# Designing a minibinder for an Actinomycetospora protein

The target is a putative restriction endonuclease domain-containing protein from Actinomycetospora.

Target sequence: MAAVIAEALEAQAPADLVVVRRAPVHFPGAVVRTPALLVAGAVRASYGPTDVRLAVEVEPTDDDRTSSPAVYGEHGVPHVWRVTPEPPTIRVFALRDGVHQQVAASAHVLAHAPFRLRVDLTEPTGR

Starting binder sequence: SREVFVDLVEEALDSGAPMFAVVADGYSLQQTIADDGAVTMKLNADEEYRFSNADEARERFVAPLRR

Computed backbone of the complex, before any changes:
């Protein structure tokens, strides 16, 4: 599922943005998150919150106690998706006053930021 | 901008997909198209709007948002 999303974003990303898989993001206070993928302005040796335009997290086994994207919102990461399997669902969060709040959930997302993109997790044979 | 958001909403509506999330520039939409063609629009995780079909949604939801 993460690979499908990464490939879709890579295919649509403009030349001035990069999609990076499984890169750690270092936050103040020695906090680290490793999203399944992120969108940034450049490939870097190390990513901080200001480098990240979109962080995509795929549900880990203990996601309920860590489901809050608090560190992302607290440090101003503008776009966060949380992806769960079965059914495949992209939960889209909007940053409001330093907090990411879920605003939509779908297998099919059309967005303008971080760039114009479309992701369809319901895609049948033929992509 | 609102114009970008509305353009994407129209694109999602034209696709006919049974469920869509549209996100742009401080706006968000959860769109659902039922088997009978009825359209539900939940704007900004808040107010829900319901229409009998896509044409009504274009006329009563999309067009007013462009203003």
């Amino acid at each position: 599922m993460a690979a499908v999303i990464a490939e879709a974003l890579e295919a649509q990303a403009p030349a001035d943005l990069v999609v990076v898989r499984r890169a750690p993001v270092h936050f103040p206070g020695a906090v680290v998150r490793t999203p399944a993928l992120l969108v940034a302005g450049a490939v870097r040796a190390s990513y901080g919150p200001t480098d990240v335009r979109l962080a995509v997290e795929v549900e880990p086994t203990d996601d309920d106690r860590t489901s809050s994207p608090a560190v992302y919102g607290e440090h101003g990461v503008p776009h966060v998706w949380r992806v769960t399997p079965e059914p495949p669902t992209i939960r889209v969060f909007a940053l409001r006053d330093g907090v990411h709040q879920q605003v939509a959930a779908s297998a099919h997302v059309l967005a303008h930021a971080p760039f114009r993109l479309r992701v369809d997790l319901t895609e049948p044979t033929g992509r | 901008s609102r114009e970008v958001f509305v353009d994407l909403v129209e694109e999602a509506l034209d696709s006919g997909a049974p469920m869509f999330a549209v996100v742009a520039d401080g706006y968000s939409l959860q769109q659902t198209i039922a088997d009978d063609g009825a359209v539900t629009m939940k704007l900004n995780a808040d107010e829900e709007y319901r229409f009998s079909n896509a044409d009504e949604a274009r006329e009563r939801f999309v067009a007013p948002l462009r203003r």

Every structure and outcome here is a computer prediction, not a laboratory measurement.

## 1. Binder positions 21 and 44

What do A21->N and N44->R together do to predicted affinity for the target?

Prediction: They reduce it sharply.

In the starting design, our first template, A21 lies in the first strand, forming backbone hydrogen bonds with target H108 and L110 and touching V109. Loop residue N44 hydrogen-bonds through backbone to target R96. The variant cannot be placed reliably on the target. A larger, polar residue at 21 may disturb the strand pairing, though either mutation could be responsible.

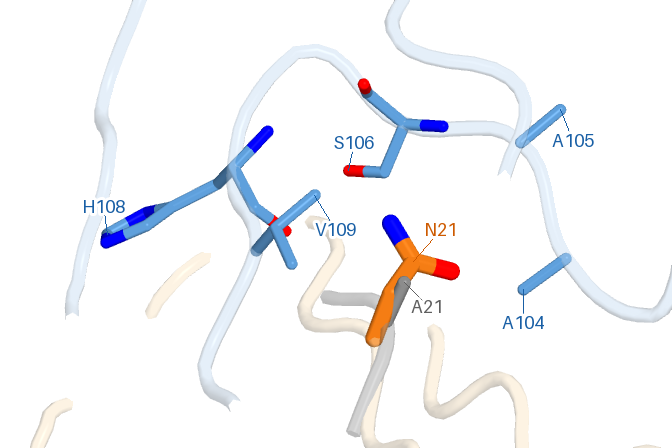
A21->N laid onto the earlier pose near target H108 and V109, with the old side chain gray, the new one orange and target residues blue. In every panel, a dashed line is a polar contact in that particular model; some don't hold up in repeat predictions, and the text doesn't count them.

## 2. Binder position 21

How would you describe the expected impact of A21->P on binding?

Prediction: Strongly negative, most likely.

Again no dependable binding arrangement emerges. Proline lacks an amide hydrogen and restricts the backbone, so it probably cannot maintain alanine's pairing with target H108 and L110.

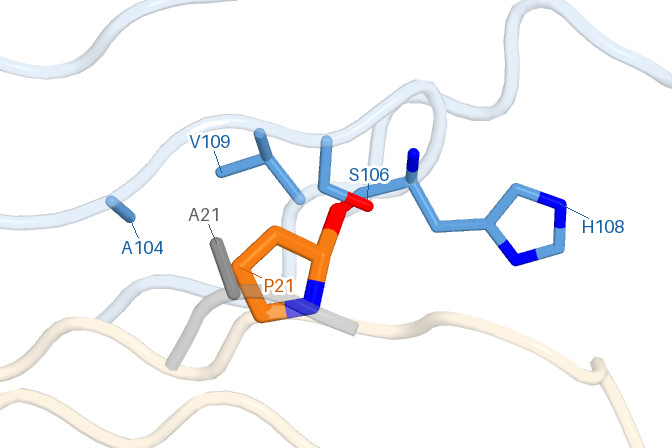
A21->P near target S106, H108 and V109.

## 3. Binder position 23

What is the net effect on modelled binding when the template receives V23->M?

Prediction: A net gain.

Further along the first strand, V23 touches target V92 and makes backbone hydrogen bonds with L110 and H112. Methionine keeps these and also reaches target V103 and A111. Its longer, flexible side chain seems to cover this hydrophobic patch more fully. The variant becomes the template.

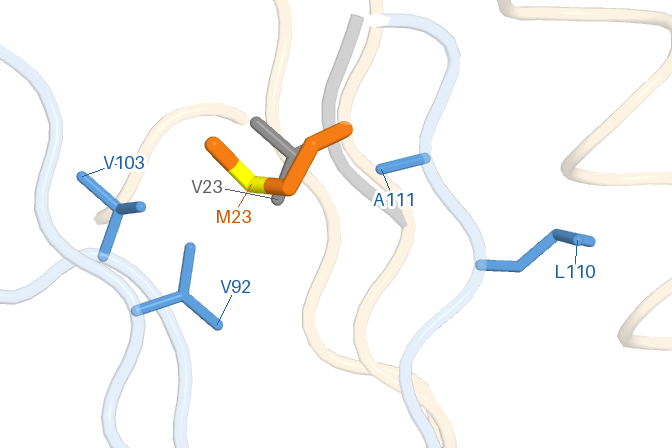
V23->M beside target V92, V103, L110 and A111.

## 4. Binder positions 8, 20, 23 and 25

Are L8->S, F20->W, M23->I and D25->N together expected to increase affinity?

Prediction: No; a large decrease is expected.

In the template, helix residue L8 rests against target L110, A111 and R116, strand residue F20 meets H108 and L110, and loop residue D25 grazes H112. The variant has no reliable pose. Serine gives up hydrophobic bulk, tryptophan needs more room and isoleucine lacks methionine's reach, but their effects cannot be separated.

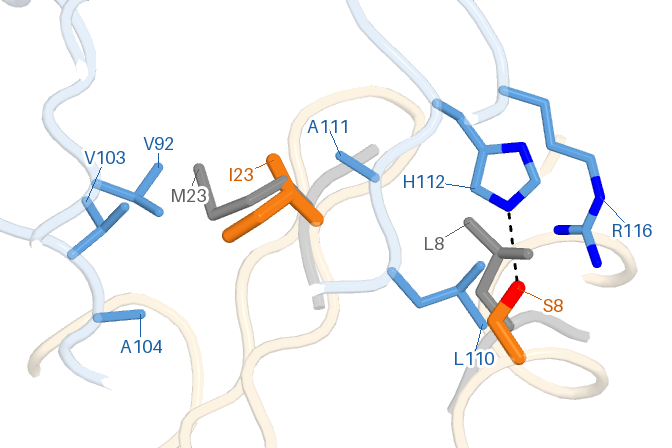
M23->I and L8->S with target V92, V103, L110, A111, H112 and R116.

## 5. Binder position 30

Does Q30->M weaken the predicted interaction?

Prediction: Yes, it weakens it.

Q30, in the second strand, touches target A104 and hydrogen-bonds to the backbone of A105. Methionine lies along A104, A105 and S106 but loses that bond. The wider contact apparently does not make up for it, and glutamine stays.

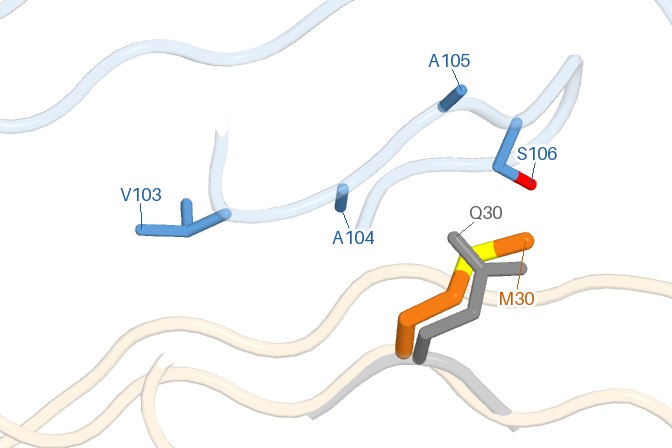
Q30->M beside target A104, A105 and S106.

## 6. Binder positions 11 and 12

Rank the E11->I, A12->F variant against the template: which is predicted to bind more strongly?

Prediction: The template, by a wide margin.

In the first helix, E11 leans on target L110 and forms a salt bridge with R116, while A12 only brushes L110. The variant's placement is uncertain. Isoleucine cannot form the salt bridge, and phenylalanine may crowd the helix against the target.

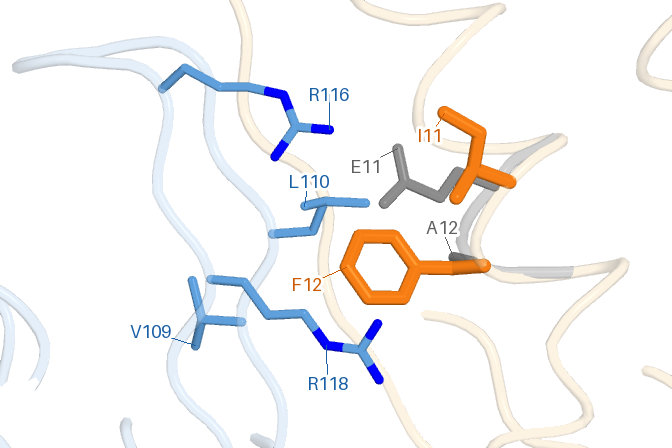
E11->I and A12->F laid onto the earlier pose near target L110, R116 and R118.

## 7. Binder positions 11, 12, 23 and 30

What do E11->L, A12->Q, M23->I and Q30->R do to computed affinity?

Prediction: They reduce it greatly.

No trustworthy complex emerges. Leucine removes the charge that pairs with target R116, glutamine adds polar bulk near L110, and the residues facing V92 and A105 change too. The missing salt bridge is a suspect shared with step 6, though neither step isolates it.

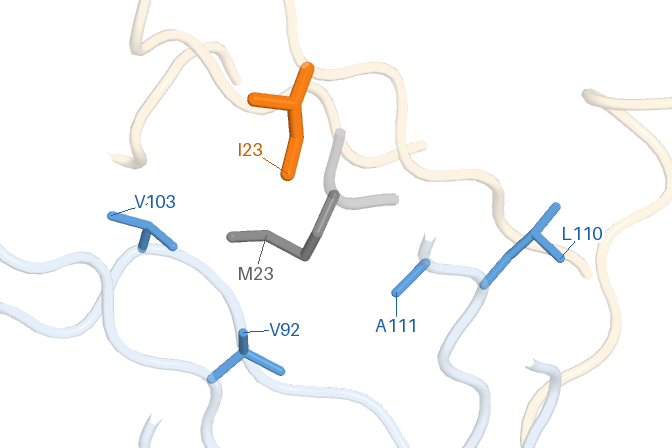
M23->I laid onto the earlier pose near target V92, V103, L110 and A111.

## 8. Binder positions 17 and 45

How would you describe the modelled impact of A17->Q with A45->V?

Prediction: Negative, most likely.

Both are loop positions. Q17 settles against target H108, which alanine only grazes, and binder M19 gains a backbone hydrogen bond to H108. V45 touches target V103, as alanine does. These contacts do not explain the decline, and the template stays.

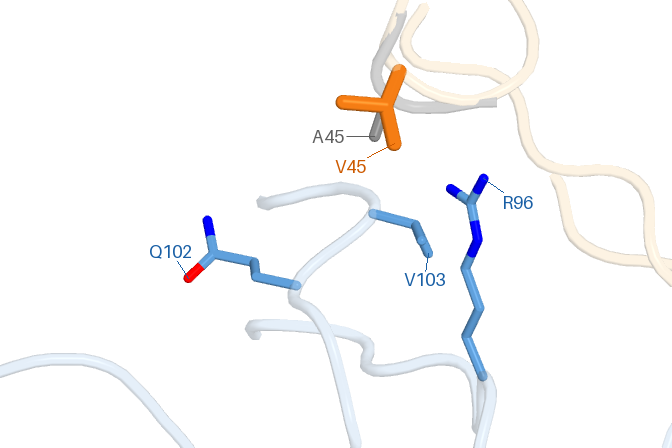
A45->V near target R96, Q102 and V103.

## 9. Binder position 46

What is the net effect of D46->R on predicted binding?

Prediction: Essentially no net effect.

Neither residue at this fourth-strand position makes lasting contact with the target, which may be why the charge reversal is tolerated. Binder A21 loses contact with target V109 at no evident cost. The template is unchanged.

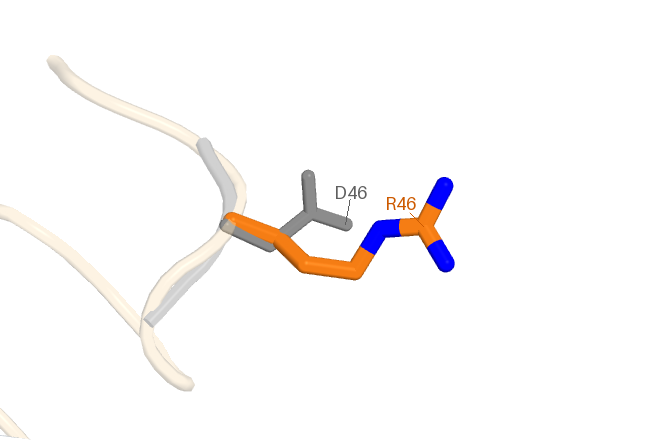
D46->R, with no target residue close enough to be drawn.

## 10. Binder positions 11 and 45

Is E11->M with A45->E expected to increase affinity?

Prediction: No; a steep decrease is expected.

The variant finds no convincing position on the target. Methionine cannot replace E11's salt bridge with target R116, and glutamate at 45 brings a charge to where alanine meets hydrophobic target V103. Either could be costly.

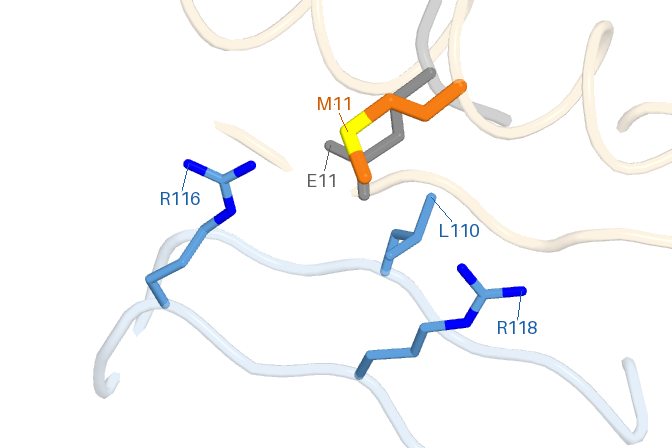
E11->M near target L110, R116 and R118.

## 11. Binder positions 7, 19, 31 and 46

Do D7->E, M19->D, Q31->R and D46->R weaken the modelled interaction?

Prediction: No, the interaction tightens considerably.

In the first helix, D7 has no steady partner, whereas the longer E7 forms a salt bridge with target R116. Loop residue D19 gives up methionine's packing and backbone hydrogen bond with target S106, only skimming S106 and H108. Strand positions 31 and 46 still make no lasting target contact.

The interface also shifts: binder A12 and V22 gain contact with target L110, and A17 with H108, while F20 loses L110, A21 loses V109 and M23 loses V103. The new salt bridge may help, but no mutation can take sole credit, and D46->R alone changes little in step 9. All four enter the template.

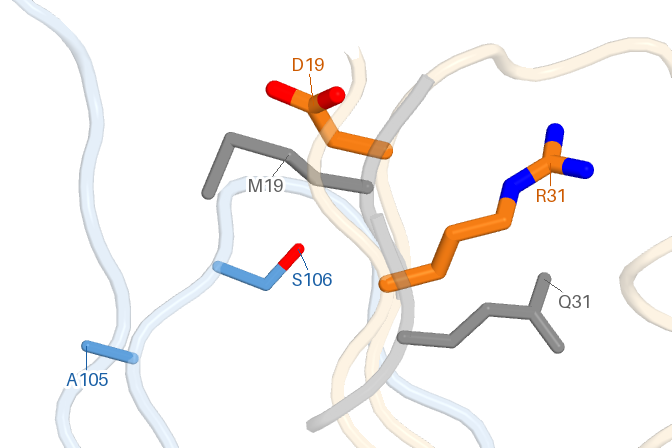
M19->D and Q31->R with target A105 and S106.

## 12. Binder positions 8 and 28

Rank the L8->I, S28->A variant against the template: which is predicted to bind more strongly?

Prediction: The variant appears much stronger.

I8 keeps leucine's contacts with target L110, H112 and R116 but loses A111. In the second strand, A28 touches target V103, as serine does. The contacts alone do not explain the gain; isoleucine may fit more snugly, or dropping serine's hydroxyl may suit the nonpolar V103. Both mutations are carried forward.

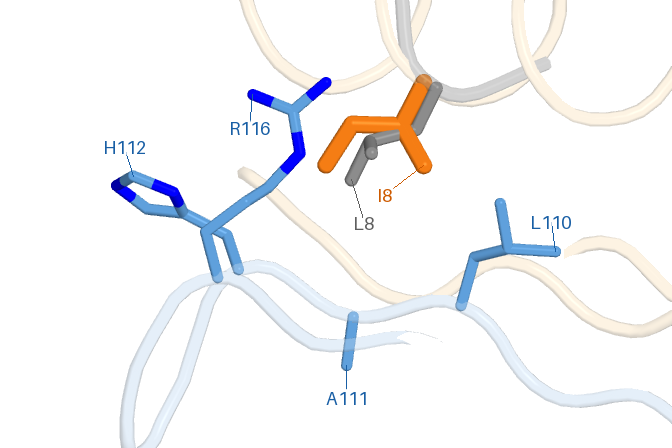
L8->I beside target L110, A111, H112 and R116.

## 13. Binder position 45

What does A45->L do to predicted affinity?

Prediction: It reduces it substantially.

Leucine touches target V103 just as alanine does, so no lost contact accounts for the result. This loop position may have little room for a larger side chain, even a hydrophobic one, which would also fit steps 8 and 10.

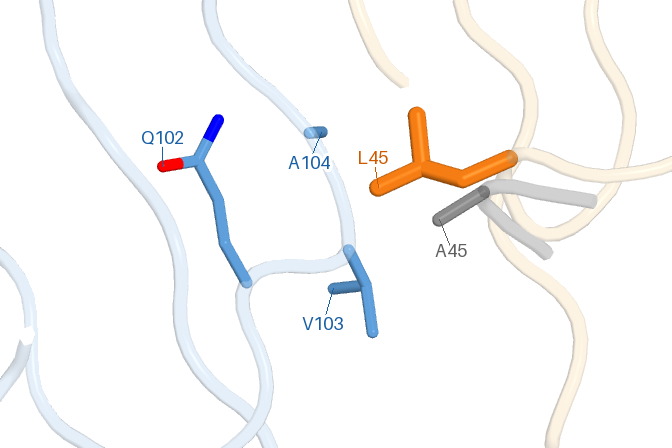
A45->L near target Q102, V103 and A104.

## 14. Binder position 23

How would you describe the expected impact of M23->H on binding?

Prediction: Negative, most likely.

In the current template, M23 lies against target V92, V109 and A111. Histidine keeps V92 and the backbone hydrogen bonds, but trades V109 and A111 for A94. A rigid, polar ring probably suits this hydrophobic patch less well than methionine.

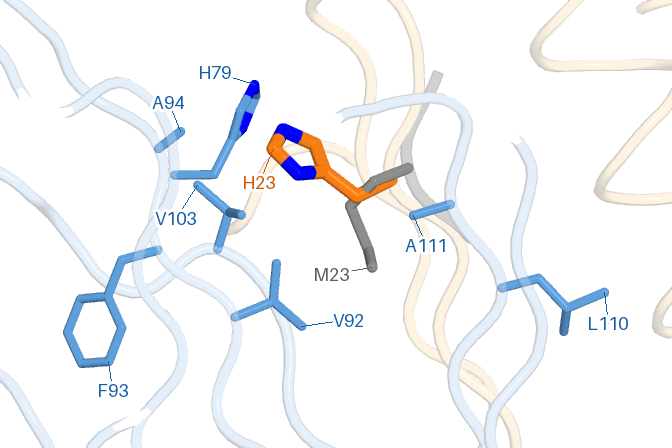
M23->H among target V92, A94, V103, L110 and A111.

## 15. Binder positions 4, 8, 12 and 23

What is the net effect of V4->A, I8->V, A12->H and M23->H on modelled binding?

Prediction: A large net loss.

The variant cannot be positioned with confidence. In the first helix, the mutations shrink V4, which touches target H112, and I8, which touches L110, H112 and R116, and put a polar ring at 12 beside L110. They probably compound the cost of M23->H seen in step 14.

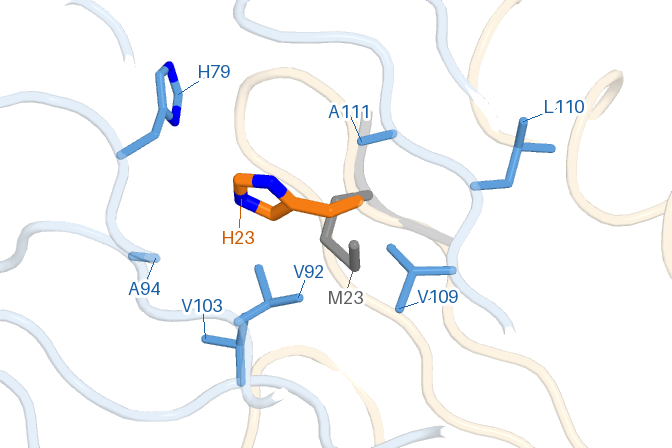
M23->H with target V92, A94, V109 and A111.

## 16. Binder positions 23 and 30

Is M23->V with Q30->I expected to increase affinity?

Prediction: No; a large decrease is expected.

Valine keeps the strand pairing and touches target V92 and V103, but not V109 or A111. Isoleucine contacts target A104 and loses glutamine's hydrogen bond to A105. Binder A45 also loses target V103. Steps 3 and 5 suggest that both mutations contribute.

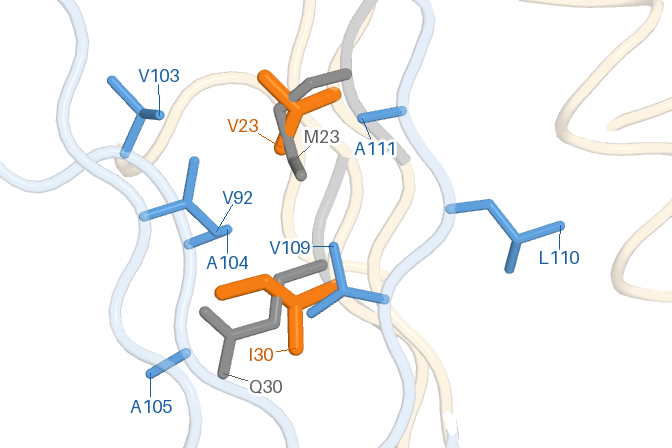
M23->V and Q30->I with target V92, V103, A104, A105, V109 and A111.

## 17. Binder positions 8, 21, 24 and 45

Do I8->Y, A21->N, A24->Y and A45->W weaken the predicted interaction?

Prediction: Yes, severely.

No reliable pose is found. Every side chain grows: at 8 by target L110, at 21 in the paired strand, at strand position 24 where alanine just grazes target H112, and at 45 by V103. Crowding is plausible, though no single culprit can be named.

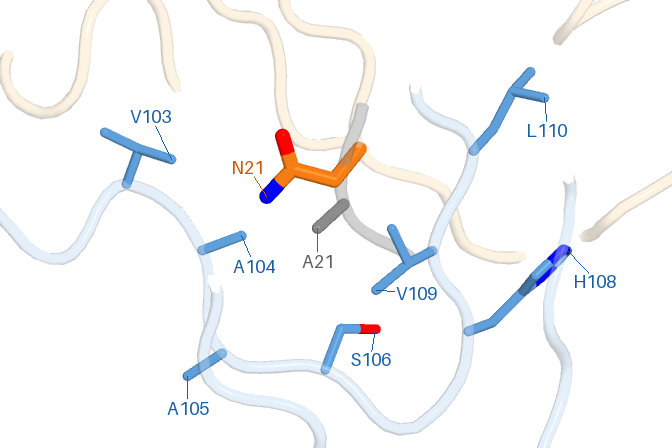
A21->N near target S106, H108, V109 and L110.

## 18. Binder positions 20 and 45

Rank the F20->M, A45->S variant against the template: which is predicted to bind more strongly?

Prediction: The template, by far.

M20 keeps phenylalanine's contact with target H108 and adds L110, while S45 only brushes target Q102 and V103. Binder D19 gains hydrogen bonding to target S106 and M23 regains V103, but A12 and V22 lose L110 and A17 loses H108. The lost packing may outweigh the gains, with either mutation a possible cause.

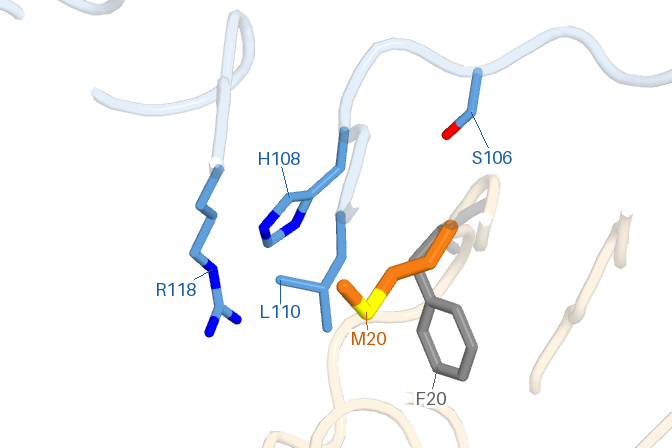
F20->M near target S106, H108, L110 and R118.

## 19. Binder positions 7, 15, 30 and 45

What do E7->R, S15->Q, Q30->R and A45->L do to computed affinity?

Prediction: They reduce it sharply.

E7, now only grazing target R116, becomes a like-charged arginine that skims H112. Helix residue S15, which brushes target H108, becomes a glutamine that hydrogen-bonds to R118. R30 keeps the bond to target A105 but not the packing, and L45 loses steady contact with the target.

Binder E11 and D19 gain hydrogen bonds to target H112 and S106 respectively, and F20 regains L110. However, V4 and I8 lose H112, and I8 loses L110. A loosened helix may add to the cost of A45->L seen in step 13.

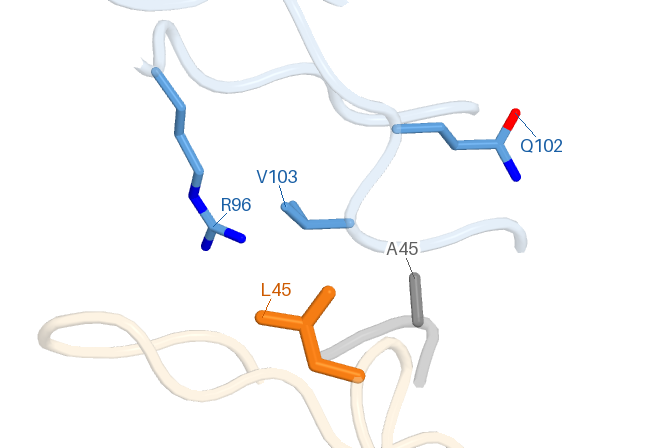
A45->L near target R96, Q102 and V103.

## What the predictions favor

The best design is the template from step 12, carrying D7->E, L8->I, M19->D, V23->M, S28->A, Q31->R and D46->R. Its interface is modelled with confidence, and its predicted binding is far better than the starting design's.

Final binder sequence: SREVFVEIVEEALDSGAPDFAVMADGYALQRTIADDGAVTMKLNAREEYRFSNADEARERFVAPLRR

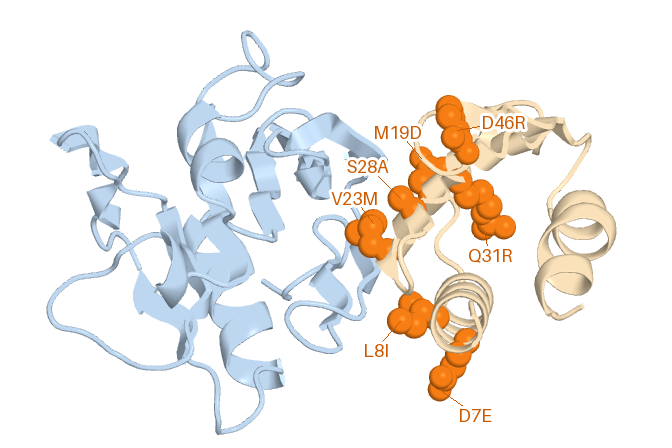
The final complex, with the target pale blue, the binder pale orange and side chains that differ from the start as orange spheres.

The predictions favor a binder strand that pairs with target H108, L110 and H112 through the backbone at positions 21 and 23. Keep alanine at 21 and avoid proline. At 23, flexible, hydrophobic methionine covers the patch around target V92 and A111 better than valine or histidine.

Around target H108, L110 and H112, the favored design places hydrophobic V4, I8, A12, A17, F20 and V22. Acidic E11 pairs with target R116, and E7 lies nearby. Every variant replacing E11 fares much worse, though always alongside other mutations.

Target V103 appears to suit small, nonpolar residues, with alanine at binder 28 and 45; leucine at 45 is especially unfavorable. At 30, keep glutamine's hydrogen bond to the backbone of target A105 rather than trading it for hydrophobic contact. Added contacts alone do not guarantee better predicted binding.